Designing a minibinder for a Pinctada maxima Kunitz protein

The site on BPTI/Kunitz domain-containing protein 3 from Pinctada maxima poses a mixed chemical problem. It presents arginines and lysines, which are flexible, charged and costly to strip of water, alongside aromatic rings. A binder has to accommodate both on one surface.

Target sequence: QFDPSKWFMGSNLGGLQGFGVLPARCLNYLEAGYSRGNRLPSHRFFFNSTSGNCEQFVYYGRGGNRNNFRDVFKCMKSCGCKQQRNGGVPCNPPSQPVVRYYYDTFTKLCNTFQHTGCGGNSNHFKDWNDCFFTCGNGFET

Starting binder, 90 residues: MTEEELERLFRGMNKTDDPVEAEYAARARQIGMELYRRTGNASGVIRAARELRRRSKDEDEREIYDLAEDNFEYYKSYDALRRRLERRRQ

Folding the sequences together gives this model.
């Protein structure tokens, strides 16, 4: 569904002004919770900071932590869209870079960037509308 | 969007086989619409739902307010995209 993993080269990028620092809820480990009473297991999403993706898991209905979203778009708006853009890794076999969109938390706009087509994190989109729908918050026209 | 259109949107978003979750969703839609009538916009609902959740000590209420916030965050993005697409066609 979403492209794999987020991580940064250069350990100091997390401290740079103007880059989004991921909210604490996004850094919690996956907790599937427990069954109690008559609640049925359900599908939820969590942000996997290793992969850089919002991933589905089975939630047992009680407990857990705030890294638990009922739909992928909430997970993306809360976590995935706040990652620094990642241009991917070299493809094997090599391929031409493609133009993709990313959400910039500083400007609150979707902008273009070059992407290898391989790897990266979930803050990358094929067109502007997908980026804006997923990450945008209905700012002024 | 009309209230009927919003209800249909949120029902699609909230679909679930868990009867407890379905009850939370129905209450979240009701509370969200009440907040929408009072605030007039999605951002107002989101802020109000967050404050209600922050003040509540009841686990069920906190889930309901969280869902109401989620519904209107989704609508806010959906409505913004729809309006932008309409302008591009004109």
């Amino acid at each position: 569904q979403f492209d794999p993993s987020k991580w940064f080269m250069g350990s100091n990028l997390g401290g740079l002004q103007g880059f989004g620092v991921l909210p604490a809820r996004c850094l919690n480990y996956l907790e599937a919770g427990y069954s109690r009473g008559n609640r049925l297991p359900s599908h939820r999403f969590f942000f996997n900071s290793t992969s850089g993706n919002c991933e589905q898991f089975v939630y047992y209905g009680r407990g857990g932590n705030r890294n638990n979203f009922r739909d992928v778009f909430k997970c993306m708006k809360s976590c995935g869209c706040k990652q620094q853009r990642n241009g991917g890794v070299p493809c094997n076999p090599p391929s031409q870079p493609v133009v993709r969109y990313y959400y910039d938390t500083f400007t609150k706009l979707c902008n273009t960037f070059q992407h290898t087509g391989c790897g990266g994190n979930s803050n990358h989109f094929k067109d502007w509308n997908d980026c804006f729908f997923t990450c945008g918050n209905g700012f002024e026209t | 969007m009309t209230e009927e259109e919003l209800e249909r949107l949120f029902r699609g978003m909230n679909k679930t086989d868990d009867p407890v979750e379905a009850e939370y969703a129905a209450r979240a839609r009701q509370i969200g619409m009440e907040l929408y009538r009072r605030t007039g916009n999605a951002s107002g609902v989101i802020r109000a739902a967050r404050e209600l959740r922050r003040r509540s000590k009841d686990e069920d209420e906190r889930e309901i307010y969280d869902l109401a916030e989620d519904n209107f965050e989704y609508y806010k993005s959906y409505d913004a995209l729809r309006r932008r697409l309409e302008r591009r066609r004109q």

All structures and outcomes here are computed, by modelling each complex and assessing its interface, and none is measured. Each variant is made by editing the best binder so far, called the reference, and is compared with it.

1. L67I ranks about the same as the starting design, which remains the reference. The edit moves a branch point in a hydrophobic side chain of binder helix 4. Neither design has a reliable placement on the target, so no contacts can be assigned.

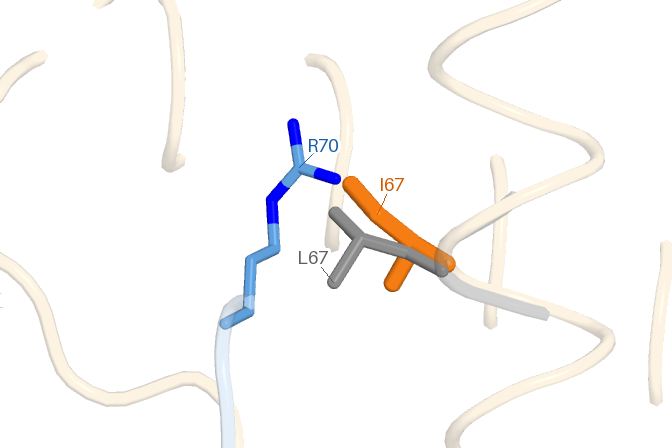
L67I is shown with target Arg70, with the old side chain in gray, the new one in orange and the target in blue. These views use one predicted model apiece and draw its polar contacts as dashes; some don't hold up in repeat predictions, and the text doesn't count them.

2. Y24A+E63H ranks worse. Helix 2 loses an aromatic ring and helix 4 a negative charge. The binding geometry is uncertain before and after, and the effects of the two edits cannot be separated.

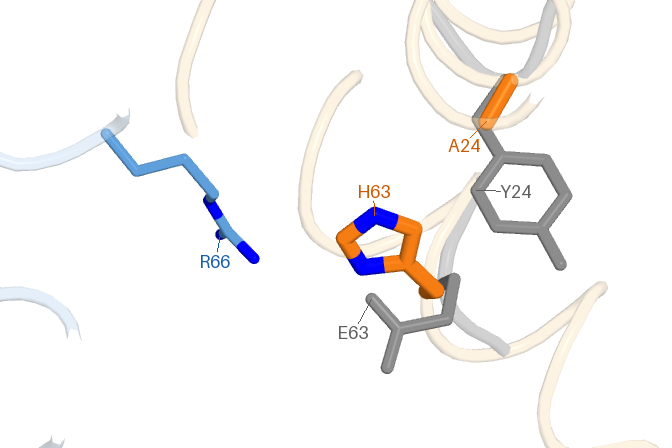
Y24A+E63H is shown with target Arg66, the old binder overlaid on the new pose.

3. E73W leaves predicted affinity essentially unchanged. A bulky indole replaces a carboxylate on helix 4, a considerable chemical change, yet the binder still finds no well-defined position.

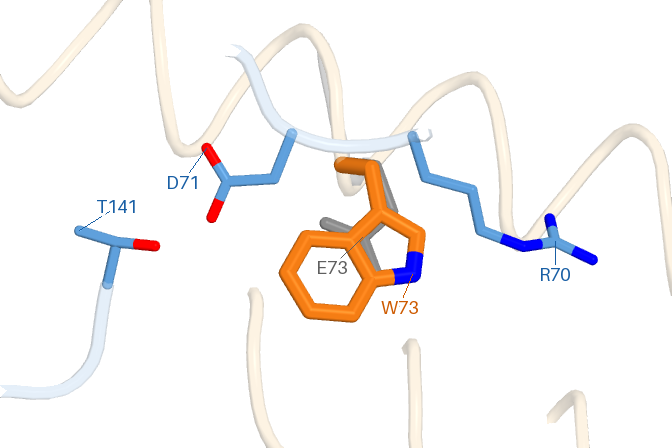
E73W is shown in an overlay with target Arg70, Asp71 and Thr141.

4. With V20E, predicted affinity falls. A small hydrophobic side chain on helix 2 becomes longer and charged. Glutamate is harder to bury than valine, but the modelled complex is too uncertain to establish that as the cause.

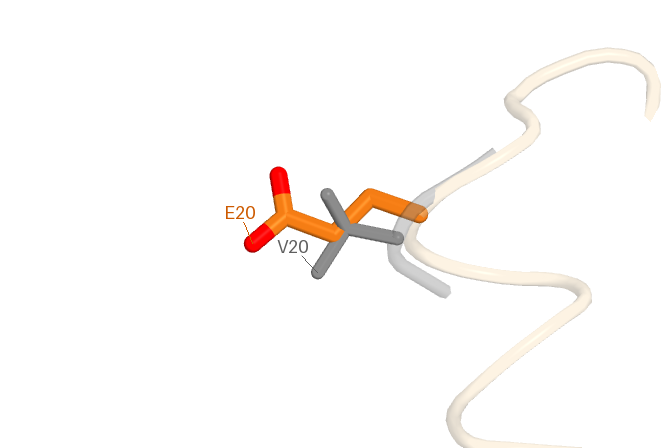
V20E is shown in an overlay, with no target residue near enough to draw.

5. Y24L also ranks worse. Leucine keeps this helix 2 position hydrophobic but lacks the ring and hydroxyl. Together with variant 2, this suggests that tyrosine is useful here, although neither variant reveals a trustworthy partner for it.

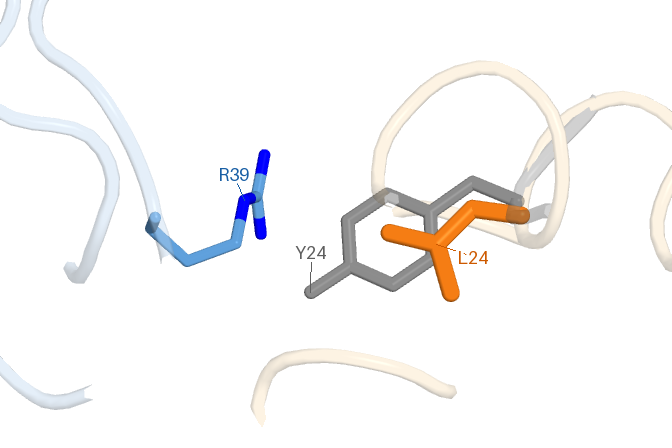
Y24L is shown in an overlay with target Arg39.

6. D18W lowers predicted affinity. A short acid in the loop before helix 2 gives way to a large, neutral ring system. Either lost charge or added bulk could be responsible, and the unsettled docking does not distinguish them.

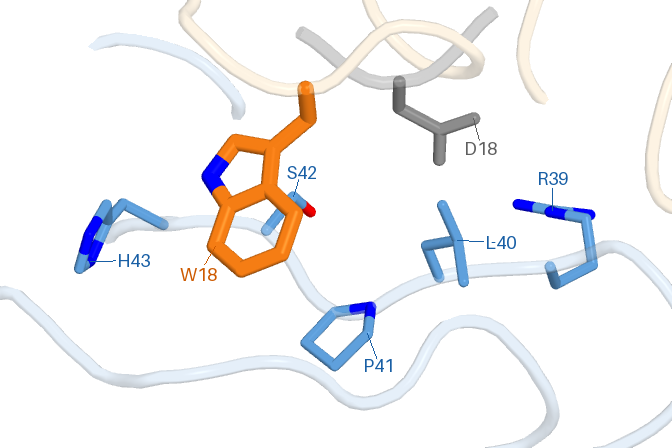
D18W is shown with target Arg39, Leu40, Pro41, Ser42 and His43.

7. D60L+L81I ranks below the reference. Helix 4 loses an acid near its start and gains a β-branched residue farther along. Without dependable contacts, neither edit can be singled out.

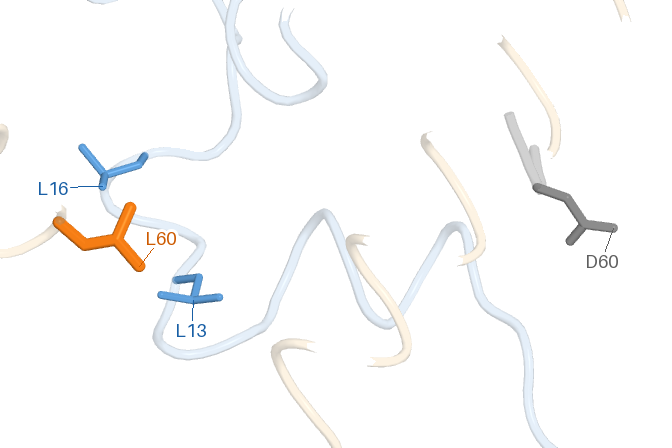
D60L is shown in an overlay with target Leu13 and Leu16.

8. R87N makes no appreciable difference to the ranking. It removes a positive charge near the end of helix 4, and the binding mode stays unresolved.

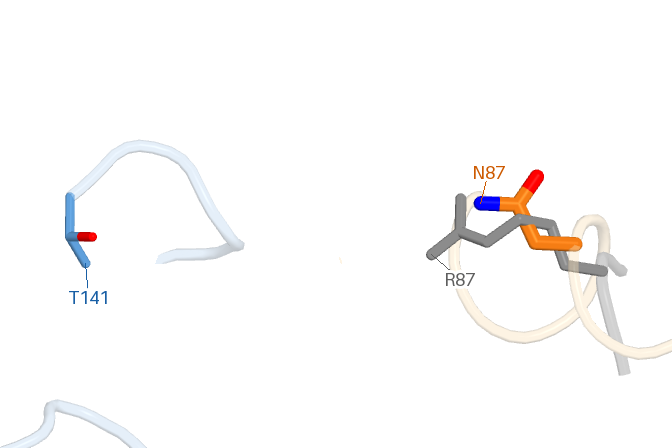
R87N is shown with target Thr141.

9. Predicted affinity falls with Y78Q. Glutamine preserves hydrogen-bonding capacity on helix 4 but gives up the aromatic surface. No reliable contact explains the loss.

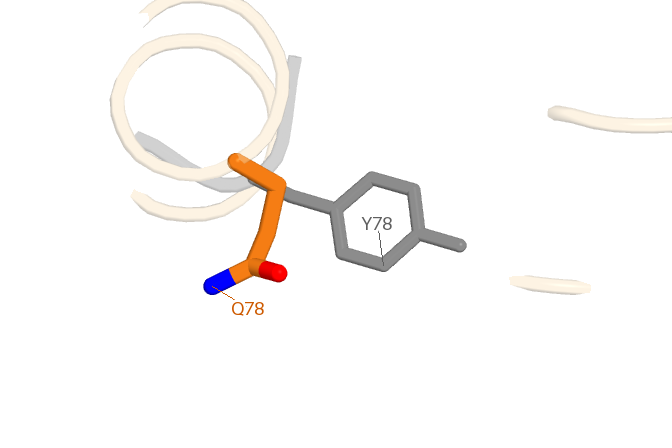
Y78Q is shown in an overlay, with no target residue within drawing range.

10. L81W ranks worse. This helix 4 position stays hydrophobic but grows much larger. Here and in variant 7, replacing leucine accompanies a decline, so its shape may matter, though the placement on the target remains doubtful.

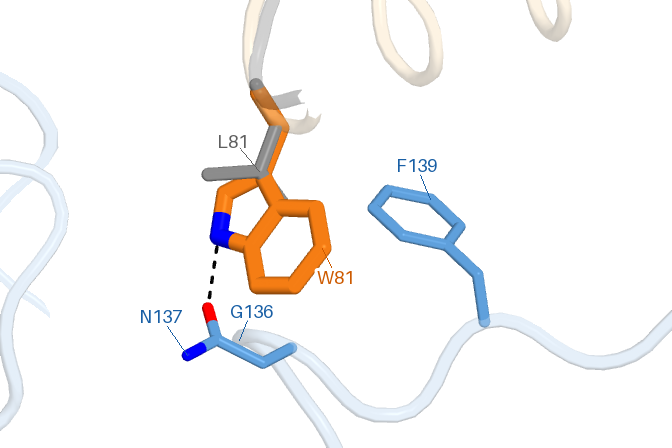
L81W is shown in an overlay with target Gly136, Asn137 and Phe139.

11. R87D ranks about level with the reference, again without a settled docking. Neither removing nor reversing this charge has much effect, which suggests that this position at the end of helix 4 contributes little.

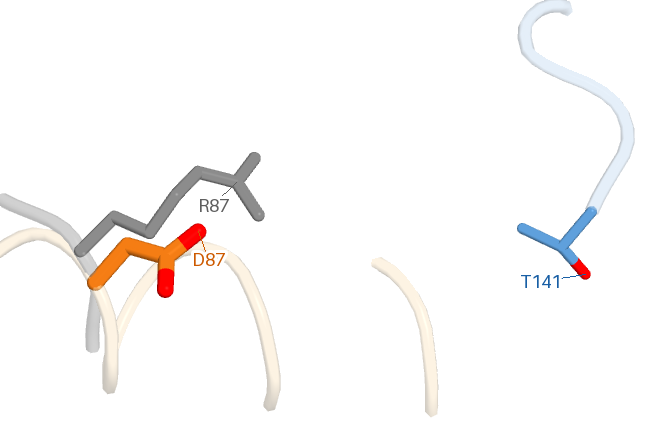
R87D is shown with target Thr141.

12. For V20E+L67N, predicted affinity falls. Hydrophobic residues on helices 2 and 4 become polar, with no contacts firm enough to interpret. V20E alone also ranks worse, so the result says little about asparagine at position 67.

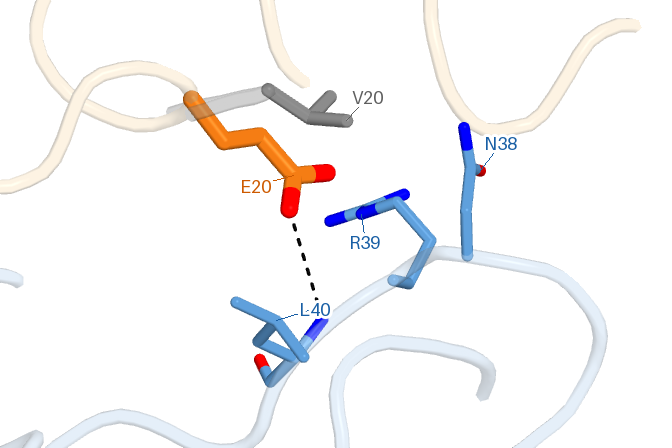
V20E is shown with target Asn38, Arg39 and Leu40.

13. L85S ranks worse, leaving the starting design as the reference. Serine offers less nonpolar surface than leucine and favors helices less. A less stable helix 4 is one possible cause, but the interface is too poorly defined to say.

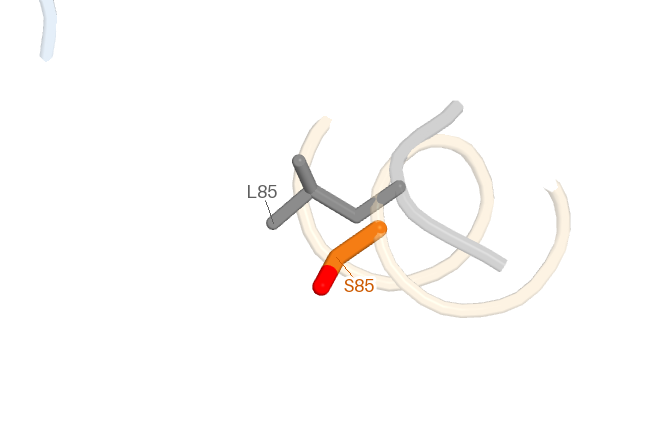
L85S is shown in an overlay, with no target residue close enough to appear.

14. E73D ranks far better and becomes the reference. Where the Glu73 design has no reliable placement, the binder now docks in a defined way, and Asp73 on helix 4 forms salt bridges with target Lys74 and Lys77. The charge is unchanged and the side chain is just one methylene shorter. Since tryptophan here does about as well as glutamate, the likely lesson is that an acid helps only when suitably positioned. The shorter chain may also lose less freedom on pairing.

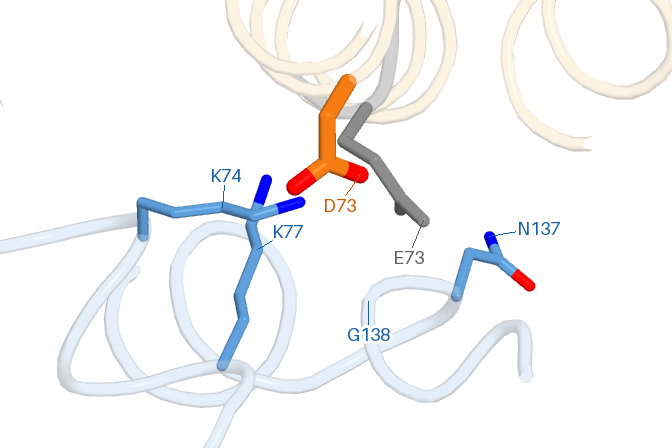
E73D is shown with target Lys74, Lys77, Asn137 and Gly138.

15. With A25R+R84H, predicted affinity rises slightly, and both edits are carried forward. Ala25 on helix 2 has no persistent target contact, whereas Arg25 lies near target Arg70, a potentially repulsive pairing. On helix 4, His84 rests against target Trp128, as Arg84 does before the edit. Elsewhere, binder Glu59 gains packing against target Arg62, and binder Glu63 a salt bridge to target Arg44. Binder Asp18 loses its packing and salt bridge with target Arg39 and its hydrogen bond to the backbone of target Leu40. The small gain may be the balance of these changes, and neither edit can be credited alone.

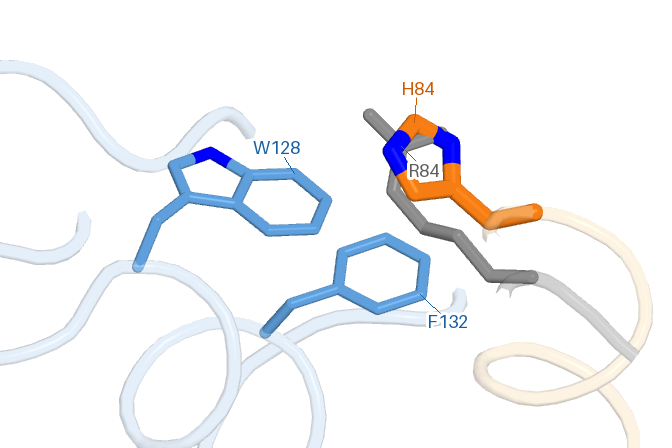
R84H is shown with target Trp128 and Phe132.

16. N14H ranks better and joins the reference. Asn14, in the loop before helix 2, makes no lasting contact, but His14 lies against target Asp71. Binder Asp18 also recovers its packing and salt bridge with target Arg39 and its hydrogen bond to the target Leu40 backbone. The contacts that binder Glu59 and Glu63 gain in variant 15 are lost again. The histidine ring plausibly helps seat the whole loop, so the benefit may extend beyond its own contact.

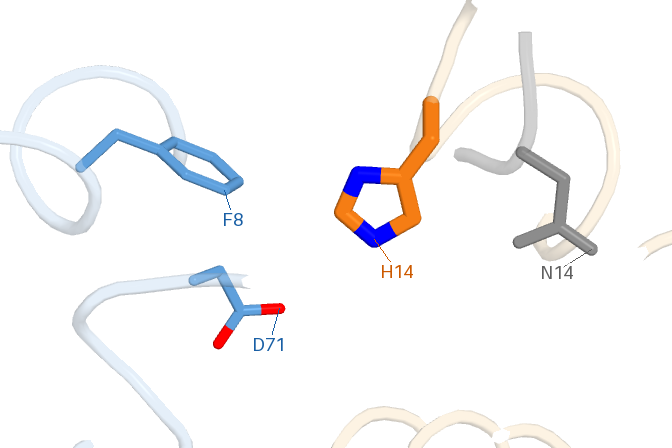
N14H is shown in an overlay with target Phe8 and Asp71.

17. Predicted affinity falls sharply with D18K, and the edit is not kept. In the reference, loop residue Asp18 nestles against target Arg39 and Leu40, pairing with the arginine's charge and hydrogen-bonding to the leucine's backbone. With lysine, the binder no longer has a dependable position. Lysine would face a like charge and cannot accept a hydrogen bond through its charged side chain. The result, like that of D18W, is consistent with a need for a compact acid.

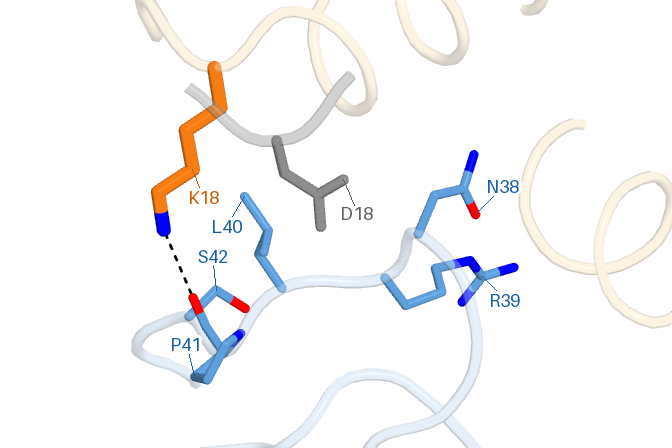
D18K is shown with target Asn38, Arg39, Leu40, Pro41 and Ser42.

18. Y74F ranks worse, so tyrosine stays. Tyr74 on helix 4 contacts target Phe73 and Phe133, while Phe74 retains only Phe133. Binder Ser77 also loses touch with target Phe73, and the salt bridges from binder Glu21 to target Arg44 and from binder Glu59 to target Arg62 disappear. In exchange, binder Glu59 and Lys76 pack against target Arg62 and Glu140, respectively, and binder Glu63 pairs with target Arg44, apparently without making up the loss. The hydroxyl has no identified hydrogen bond to the target, but may help orient the ring.

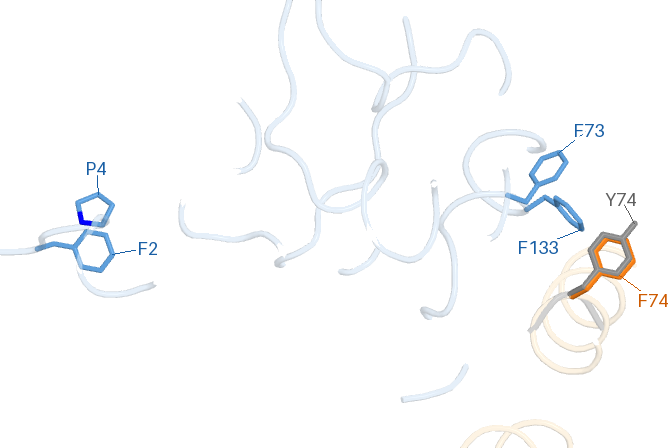
Y74F is shown with target Phe2, Pro4, Phe73 and Phe133.

The best design is variant 16, which carries N14H+A25R+E73D+R84H. It ranks far better than the start, and its interface is predicted with confidence.

Final sequence: MTEEELERLFRGMHKTDDPVEAEYRARARQIGMELYRRTGNASGVIRAARELRRRSKDEDEREIYDLAEDNFDYYKSYDALRRHLERRRQ

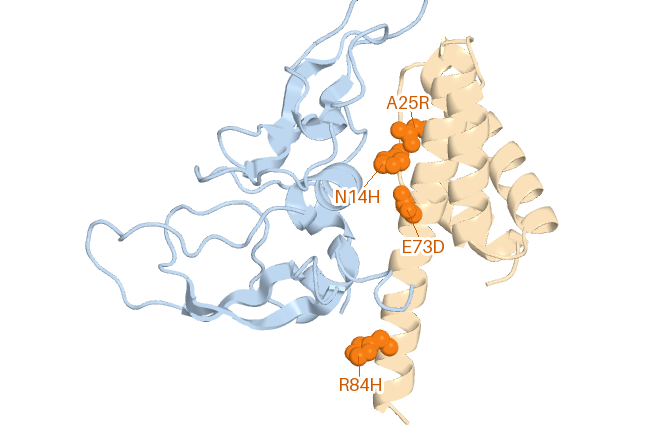
The final complex is shown with the target in pale blue, the binder in pale orange and the side chains of N14H+A25R+E73D+R84H as orange spheres.

The predictions favor a binder that meets this target's basic residues with well-placed acids. The strongest evidence is for aspartate at binder position 73, paired with target Lys74 in the final complex, and at position 18, which engages target Arg39 and the Leu40 backbone. Other binder acids extend the pattern, though none is tested alone. Glu21 pairs with target Arg39, Arg44 and Arg70, Glu59 and Asp60 with target Arg62, Glu63 with target Arg70, Asp66 with target Arg66, and Glu69 and Asp70 with target Lys74.

The predictions also favor close packing beside these charges. Binder Tyr74, Ser77, Ala80, Leu81 and His84 cover the target's aromatic patch of Phe73, Trp128, Phe132 and Phe133, with tyrosine preferred to phenylalanine at position 74. Histidine suits binder position 14, against target Asp71. Binder Val20 and Tyr24 lie against target Arg39, and Tyr24 also hydrogen-bonds to target Arg62. These two residues and Leu81 appear worth keeping, although their replacements are assessed only in uncertain complexes.

The changes to avoid, by these predictions, are a positive or bulky residue at binder position 18, an acid at 20, loss of tyrosine at 24 or 74, and tryptophan at 81. Replacing binder Tyr78 or Leu85 also calls for caution, for reasons the contacts do not reveal. Where an acid faces the target's lysines, the predicted benefit depends on its length as well as its charge.